The antibody covered a mostly helical patch on the DUF3862 domain-containing protein from the Bacillus cereus group. This surface was rich in glutamates and glutamines, with hydrophobic side chains among them and a loop offering exposed backbone for hydrogen bonds.

Target sequence: MTKAEFEQIQNDMTYEEVVQIIGSEGKLTSESTVADYTTKLYTWKCEGGLGANANITFQNNRVQSKTQFGLE

Starting antibody Fv: VH: QVQLVQSGAEVKKPGSSVKVSCKASGGTFSISLSHWVRQAPGQGLEWIGRIILNSGLANYNQKFKGRATITADKSTSTAYMELSSLRSEDTAVYYCARLLLMSSKPKQYWGQGTLVTVSS VL: QIQLTQSPSSLSASVGDRVTITCSASSSDSLLYWYQQKPGKAPKAWIYYVSNLFSGVPSRFSGSGSGTDYTLTISSLQPEDFATYYCQQLDKRPFTFGGGTKVEIK

A model of the two together, with the target as the first chain:
């Protein structure tokens, strides 16, 4: 994932839409369900400095938040 | 209802370039993806690349890297695909497909196709 | 890149038959579309995310599968279903298609 791709990701996009932007699936790194709401955290390896990565949180298959480290 | 209208058929010589347009009309697009796919006569479908219409950010099938250029004009809701250094193997119908993002259900529309014939 | 292998490449069937088309991926895949294409026409999006029908697609069509193996099934073939069907994976660029399965009237 590039920084430009990361910037295109918006709240309320589905995981499948995010994959079409990034061009690959993420790795599911966390999943929890509370009161019938499922939250999934996906992690992508990214272009940039050593260990560059991005994390995108989905609630009921919609982007809730995104974070990154070291993207270029 | 959304319609995608592509530019007309073209006959090209080897070594030349072609630029195919794909204009959307009807409906409102805040964020969309425009995919390009081709089909050689009697053959299957092949993905060329896609562009995010709003940002102009494009990605390509590595097979076409260096020859394919996908661009967009968001003010006219038009995507373009240019293929350079044409060969006879590039003879195909070229399709655009538009995916609307952040809708309640996936919506995907296809243009009518543009026949590009490469012959001497 | 992920290769998709469709089977069979063609089949002949009668109106009313149950038809099953398979799509096998070279690696684990979970984001799969199906398309219907009639001669001289653009493809039509038919099934998204393995099993969900696009609007206007008759309920006799269904999709299933997981991992590397996926199917499209027509429960009772109708005259308007004679077409070529393609699978496409959306898991990893390039977003490849299967080779197609042509469905013909016997």
């Amino acid at each position: 994932m590039t920084k430009a791709e990361f910037e295109q990701i918006q709240n309320d996009m589905t995981y499948e839409e995010v994959v079409q932007i990034i061009g690959s699936e993420g790795k599911l790194t966390s999943e929890s369900t509370v009161a019938d709401y499922t939250t999934k955290l996906y992690t992508w390896k990214c272009e940039g400095g050593l260990g560059a990565n991005a994390n995108i949180t989905f609630q009921n298959n919609r982007v809730q938040s995104k974070t990154q480290f070291g993207l270029e | 209802q959304v319609q995608l209208v592509q530019s007309g058929a073209e006959v090209k010589k080897p070594g030349s370039s072609v630029k195919v347009s794909c204009k959307a009309s009807g409906g409102t697009f805040s964020i969309s993806l425009s995919h390009w796919v081709r089909q050689a006569p009697g053959q299957g479908l092949e993905w060329i690349g896609r562009i995010i219409l709003n940002s102009g950010l494009a990605n390509y099938n590595q097979k076409f890297k260096g020859r394919a250029t996908i661009t967009a004009d968001k003010s006219t809701s038009t995507a373009y695909m240019e293929l350079s250094s044409l060969r006879s193997e590039d003879t195909a119908v070229y399709y655009c497909a538009r995916l609307l993002l952040m809708s309640s259900k996936p919506k995907q529309y296809w243009g009518q196709g543009t026949l590009v014939t490469v012959s001497s | 890149q992920i290769q998709l292998t469709q089977s069979p490449s063609s089949l002949s069937a009668s109106v009313g038959d149950r038809v099953t088309i398979t799509c096998s991926a070279s690696s684990s895949d979970s984001l799969l579309y199906w398309y219907q294409q009639k001669p001289g026409k653009a493809p039509k999006a038919w099934i998204y995310y393995v099993s969900n029908l696009f609007s206007g697609v008759p309920s006799r069509f269904s999709g299933s599968g997981s991992g590397t193996d996926y199917t499209l099934t027509i429960s009772s073939l109708q005259p308007e279903d004679f077409a070529t069907y393609y699978c496409q994976q959306l898991d990893k660029r390039p977003f490849t298609f299967g080779g197609g399965t042509k469905v013909e009237i016997k």

All structures and binding changes came from computer prediction rather than laboratory measurement. Binder residues are marked HC (heavy chain) or LC (light chain), unmarked residues belong to the target, and numbering is sequential along each chain.

## Round 1: LC F95T

LC F95T, in CDR-L3, was predicted to be severely damaging. The phenylalanine had rested against target Gly23, and with threonine the antibody could not be placed reliably. Glycine leaves its backbone open to a flat ring, which a short, polar side chain probably could not replace.

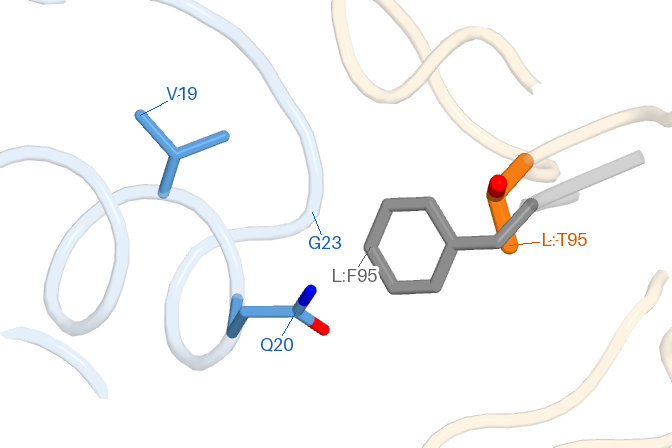
LC F95T is shown with the old side chain in gray, the new one in orange, and target Val19, Gln20 and Gly23 in blue. Each close-up shows one of several predicted models, with close polar atoms joined by dashes; a bond that most other predictions lack is treated as absent in the text.

## Round 2: HC L99G

HC L99G, in CDR-H3, came out far behind in the prediction. The leucine had only grazed target Gln20, yet no convincing complex formed without it. So slight a contact hardly explained the loss; the side chain may have supported the shape of its own loop.

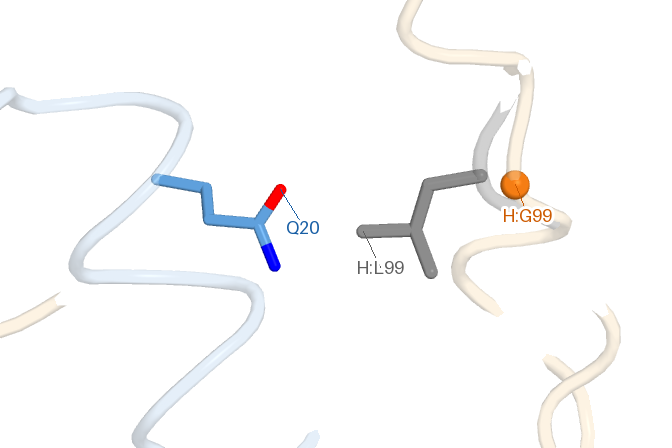
HC L99G is shown beside target Gln20.

## Round 3: HC L57I

HC L57I, in CDR-H2, was expected to hurt. Leucine had lain against target Ala4 and Glu5, whereas isoleucine kept no consistent contact and the antibody sat differently. The two residues are equal in size, so isoleucine's branch near the backbone may have fitted poorly.

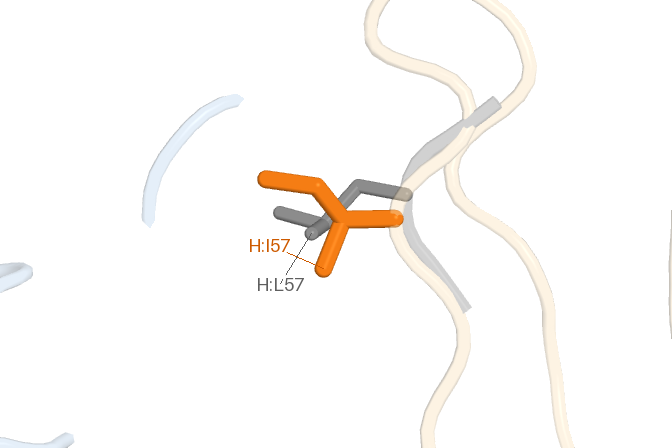
HC L57I is shown with the old binder overlaid on the new pose and no target residue near enough to draw.

## Round 4: HC L33W

With HC L33W, in CDR-H1, the antibody was predicted to bind far more weakly. The leucine had touched target Gln20, and the tryptophan variant found no dependable binding position. Its double ring was probably too bulky for the space beside the target helix.

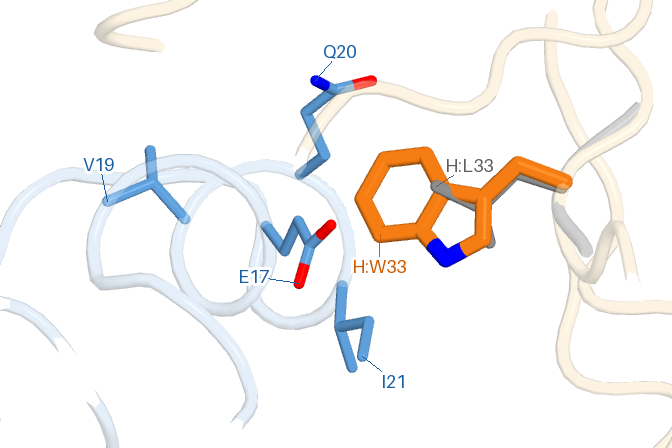
HC L33W is overlaid on the earlier pose, with target Glu17, Val19, Gln20 and Ile21.

## Round 5: HC R50Y + LC F95K

HC R50Y + LC F95K was expected to hurt badly. HC Arg50, in CDR-H2, had hydrogen-bonded to the backbone of target Gln20 and Ile21, while LC Phe95 had covered Gly23. Replacing both left no trustworthy complex. Either loss could have been responsible, although round 1 had already shown LC position 95 to be sensitive.

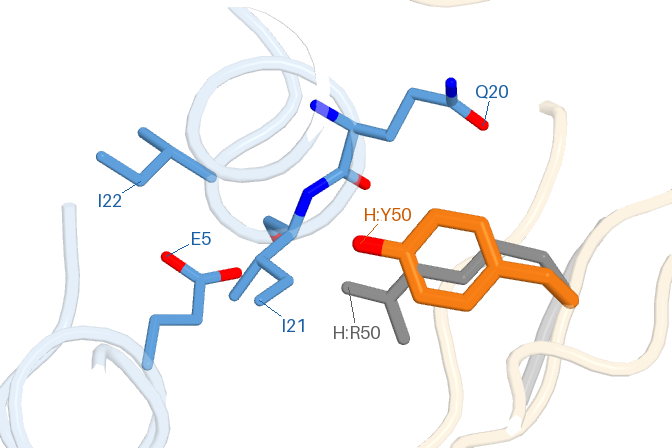
HC R50Y is overlaid on the earlier pose, with target Glu5, Gln20, Ile21 and Ile22.

## Round 6: LC D91N

LC D91N, in CDR-L3, was predicted to be advantageous. Aspartate had made a backbone-to-backbone hydrogen bond with target Glu25, but also held a negative charge near that glutamate. Asparagine kept the backbone bond and the packing and added another hydrogen bond, though HC Leu33 loosened from Gln20. Trading repulsion for a neutral donor of similar shape likely explained the gain. The change was carried forward.

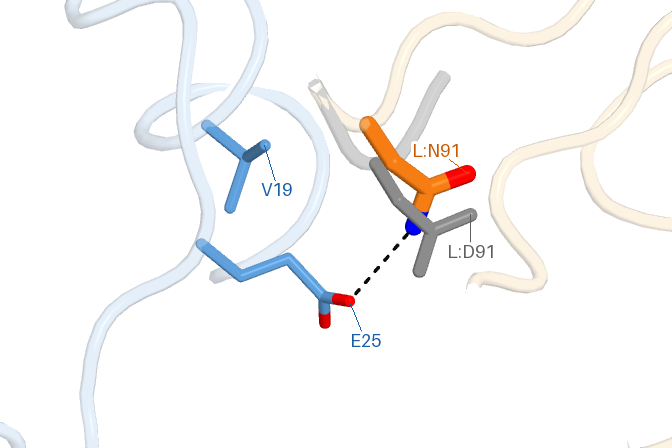
LC D91N is shown with target Val19 and Glu25.

## Round 7: HC N59G

HC N59G, in CDR-H2, was predicted to be tolerated, finishing about level with the best design so far. Asparagine had only brushed target Glu5, and glycine made no lasting contact, suggesting that this side chain contributed little. The change was not kept.

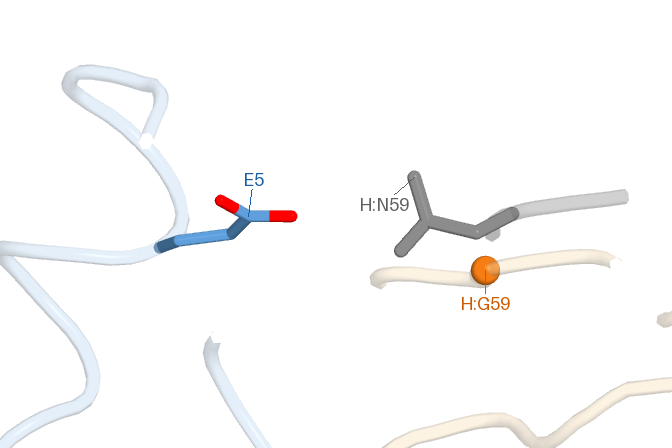
HC N59G is shown near target Glu5.

## Round 8: HC L57A

HC L57A came out behind in the prediction. Alanine scarcely reached target Ala4 and Glu5, where leucine had fitted closely. Glu5 gained a salt bridge from HC Arg50 and a hydrogen bond from HC Asn59, but in this design these apparently did not repay the lost packing.

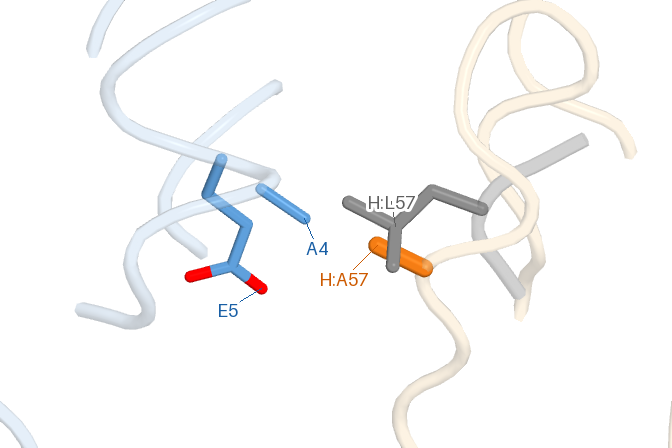
HC L57A is shown with target Ala4 and Glu5.

## Round 9: HC M102Y

The variant with HC M102Y, in CDR-H3, was expected to be a weaker binder. Methionine had lain across target Gln10, Asp12 and Met13 while its backbone hydrogen-bonded to Glu17. Tyrosine merely skimmed Gln10 and Glu17 and lost that bond, although HC Leu33 returned to Gln20. The rigid ring may have pushed the loop out of place.

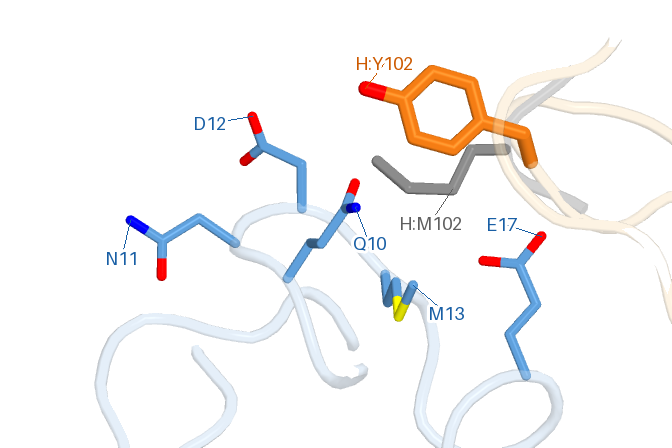
HC M102Y is shown with target Gln10, Asp12, Met13 and Glu17.

## Round 10: HC S55A + LC R93P

HC S55A + LC R93P was predicted to be highly damaging, and no reliable complex emerged. HC Ser55, in CDR-H2, had touched target Gln8. LC Arg93, in CDR-L3, had formed a salt bridge with Glu5 and hydrogen bonds to the backbone of Ile22 and Gly23. Proline has neither a charge nor a backbone NH, making it the likelier culprit, though it was not tested alone.

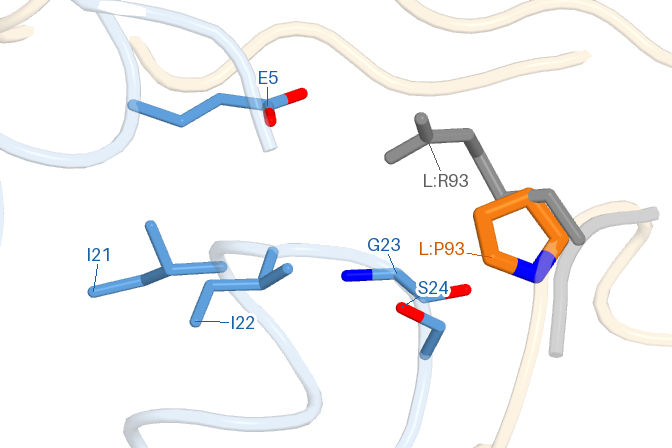
LC R93P is overlaid on the earlier pose, with target Glu5, Ile22 and Gly23.

## Round 11: HC S55A + HC M102G

With HC S55A + HC M102G, the antibody was predicted to bind more tightly. Alanine sat against target Gln8 as serine had. Glycine gave up methionine's packing on Gln10, Asp12 and Met13 but preserved the backbone bond to Glu17. Elsewhere, HC Arg50 gained a hydrogen bond to the Gln20 backbone, and HC Leu101 lost contact with Ile21.

Glycine may have let CDR-H3 settle more comfortably, but neither change could be credited separately. Both joined LC D91N in the best design so far.

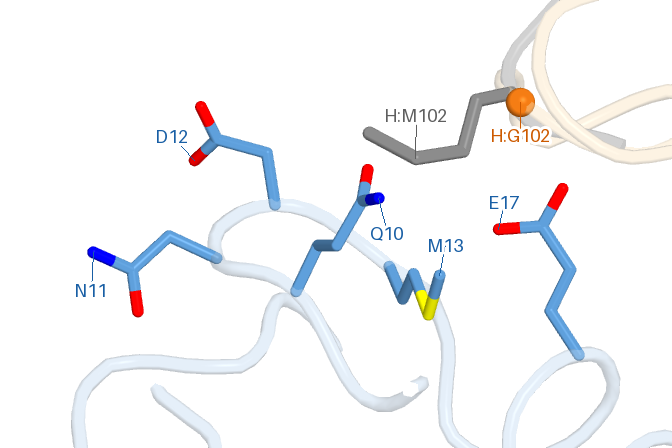
HC M102G is shown with target Gln10, Asp12, Met13 and Glu17.

## Round 12: LC L90I

LC L90I, in CDR-L3, was expected to hurt. Both side chains packed against target Gln20, and HC Ile31, HC Leu33 and HC Leu101 even gained contacts. However, Gln20 lost its hydrogen bonds from LC Tyr33 and HC Arg50. The altered branching may have disturbed polar interactions that mattered more than the added packing.

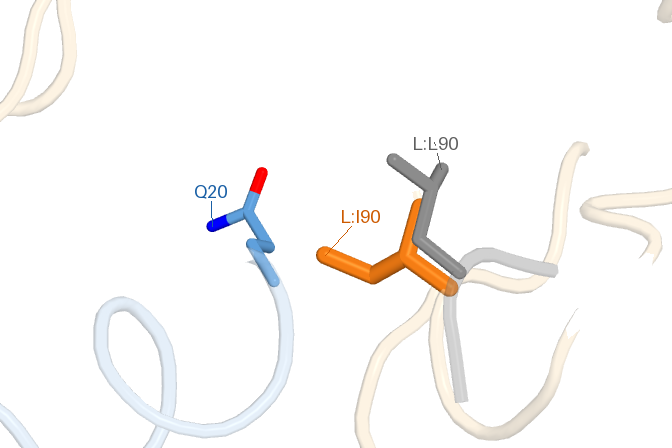
LC L90I is shown beside target Gln20.

## Round 13: LC S30H + LC Y33F

LC S30H + LC Y33F, both in CDR-L1, came out far behind in the prediction. Histidine hydrogen-bonded to target Glu25, which serine had hardly reached. Phenylalanine, lacking tyrosine's hydroxyl, lost the hydrogen bond to Gln20, and LC Tyr49 lost its own bond to that residue too. Depriving Gln20 of these partners was a plausible cause, although the two changes were not separated.

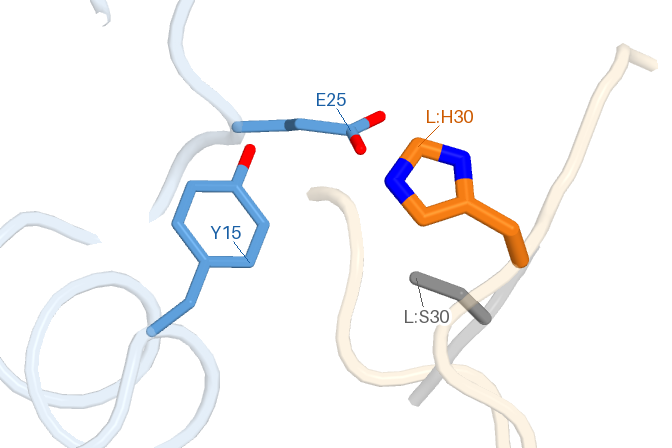
LC S30H is shown with target Tyr15 and Glu25.

## Round 14: HC L33V + LC N91D

The design carrying HC L33V + LC N91D was expected to be a much weaker binder, and its position on the target was uncertain. Valine shortened a side chain that by then only grazed target Gln20. Aspartate restored the negative charge near Glu25 in place of a hydrogen-bond donor. Round 6 suggested that this reversal contributed, but valine may have added to the loss.

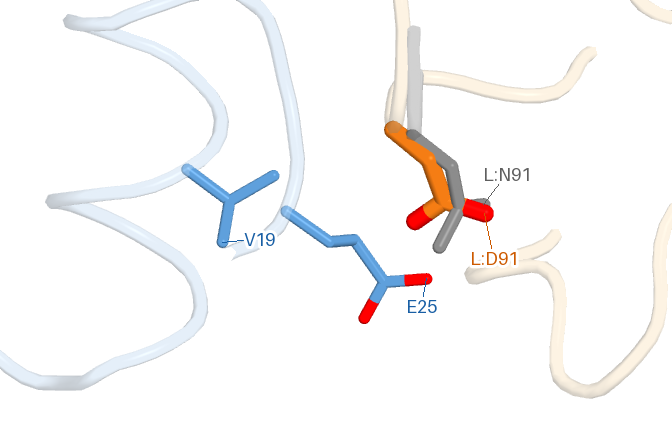
LC N91D is overlaid on the earlier pose, with target Val19 and Glu25.

## Round 15: HC G102F

HC G102F was predicted to be damaging. Phenylalanine kept glycine's backbone bond to target Glu17 and added packing against Gln10, Asp12 and Met13. Among other shifts, however, HC Ile31 left Met13, and LC Tyr33 and LC Tyr49 both lost their hydrogen bonds to Gln20. Filling this space seemed to cost better interactions elsewhere.

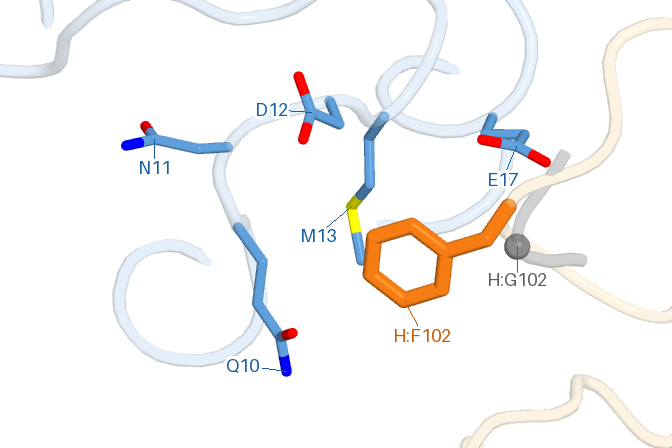
HC G102F is shown with target Gln10, Asp12, Met13 and Glu17.

## Round 16: HC L57A

HC L57A, now made alongside HC Ala55 and HC Gly102, came out ahead in the prediction. As in round 8, alanine gave up most of leucine's contact with target Ala4 and Glu5, and HC Arg50 gained a salt bridge to Glu5. This time HC Ile52 also settled against Gln8, and HC Leu99 against Gln20.

Because the salt bridge appeared both times, it could not explain the reversal alone. The round 11 changes may have allowed the loops to close in once the leucine was gone. The change was carried forward.

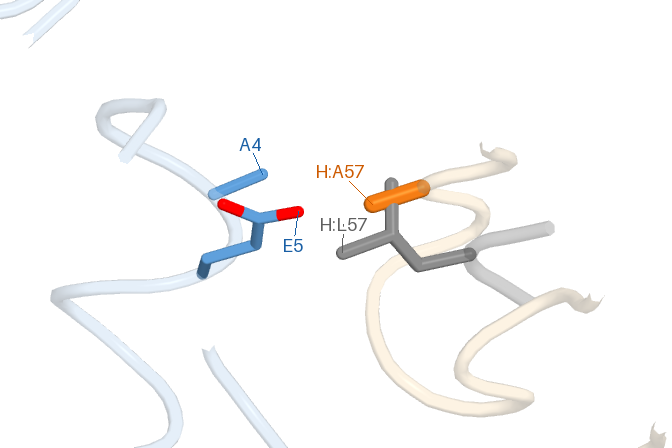
HC L57A is shown beside target Ala4 and Glu5.

## Round 17: LC S30T + LC Y49A

With LC S30T + LC Y49A, the antibody was predicted to bind far more weakly. Threonine lost serine's faint contact with target Glu25. In CDR-L2, LC Tyr49 had leaned on Glu16 and hydrogen-bonded to Gln20, whereas alanine only brushed Glu16. HC Ser104 also lost its backbone bond to Glu17. Removing the tyrosine probably mattered more, though neither change was tried alone.

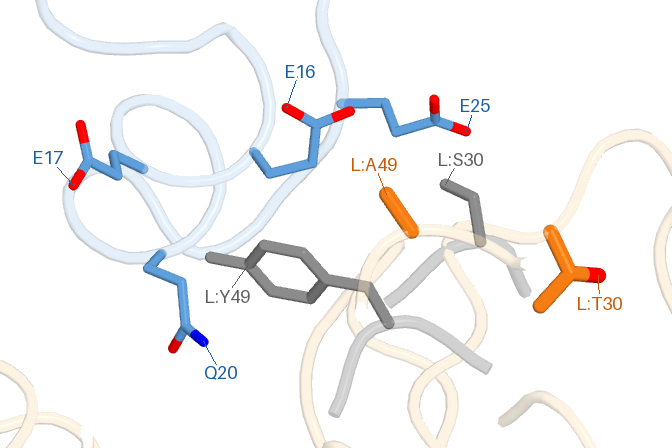
LC S30T + LC Y49A is shown with target Glu16, Glu17, Gln20 and Glu25.

## The final design

The best design overall came from round 16 and combined HC S55A + HC L57A + HC M102G + LC D91N. It was expected to be a much stronger binder than the starting antibody, and its interface was modelled with confidence.

Final sequence: VH: QVQLVQSGAEVKKPGSSVKVSCKASGGTFSISLSHWVRQAPGQGLEWIGRIILNAGAANYNQKFKGRATITADKSTSTAYMELSSLRSEDTAVYYCARLLLGSSKPKQYWGQGTLVTVSS VL: QIQLTQSPSSLSASVGDRVTITCSASSSDSLLYWYQQKPGKAPKAWIYYVSNLFSGVPSRFSGSGSGTDYTLTISSLQPEDFATYYCQQLNKRPFTFGGGTKVEIK

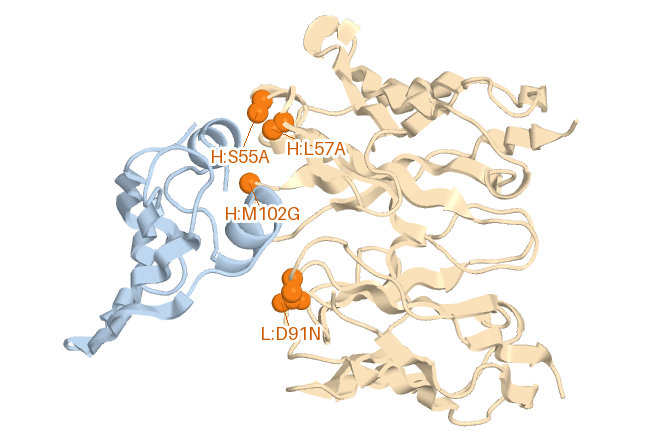
The final complex is shown with the target in pale blue, the binder in pale orange, and the side chains that differ from the start as orange spheres.

## What this target wanted from a binder

The predictions favored surrounding target Gln20 with hydrogen bonds from LC Tyr33 and LC Tyr49 and with packing from LC Leu90, HC Leu99 and HC Leu101. Nearby, HC Ile31 covered Met13 and Ile21, and LC Leu31 covered Glu16 and Val19.

The target's glutamates suited positive or neutral hydrogen-bond donors. HC Arg50 and LC Arg93 paired with Glu5 while also bonding to the target backbone, LC Asn91 met Glu25, and the backbone of HC residues 102 to 104 held Glu17. Gly23 was best covered by the ring of LC Phe95. Small residues at HC positions 55, 57 and 102 were favored as a set, with HC Ala57 helping only after the other two were in place.

The predictions disfavored a negative charge beside Glu25, aromatic bulk at HC positions 33 and 102, isoleucine at HC position 57 or LC position 90, and glycine at HC position 99. They also went against designs that gave up the interface arginines or the tyrosine hydrogen bonds to Gln20, and extra packing elsewhere did not make up for losing those bonds.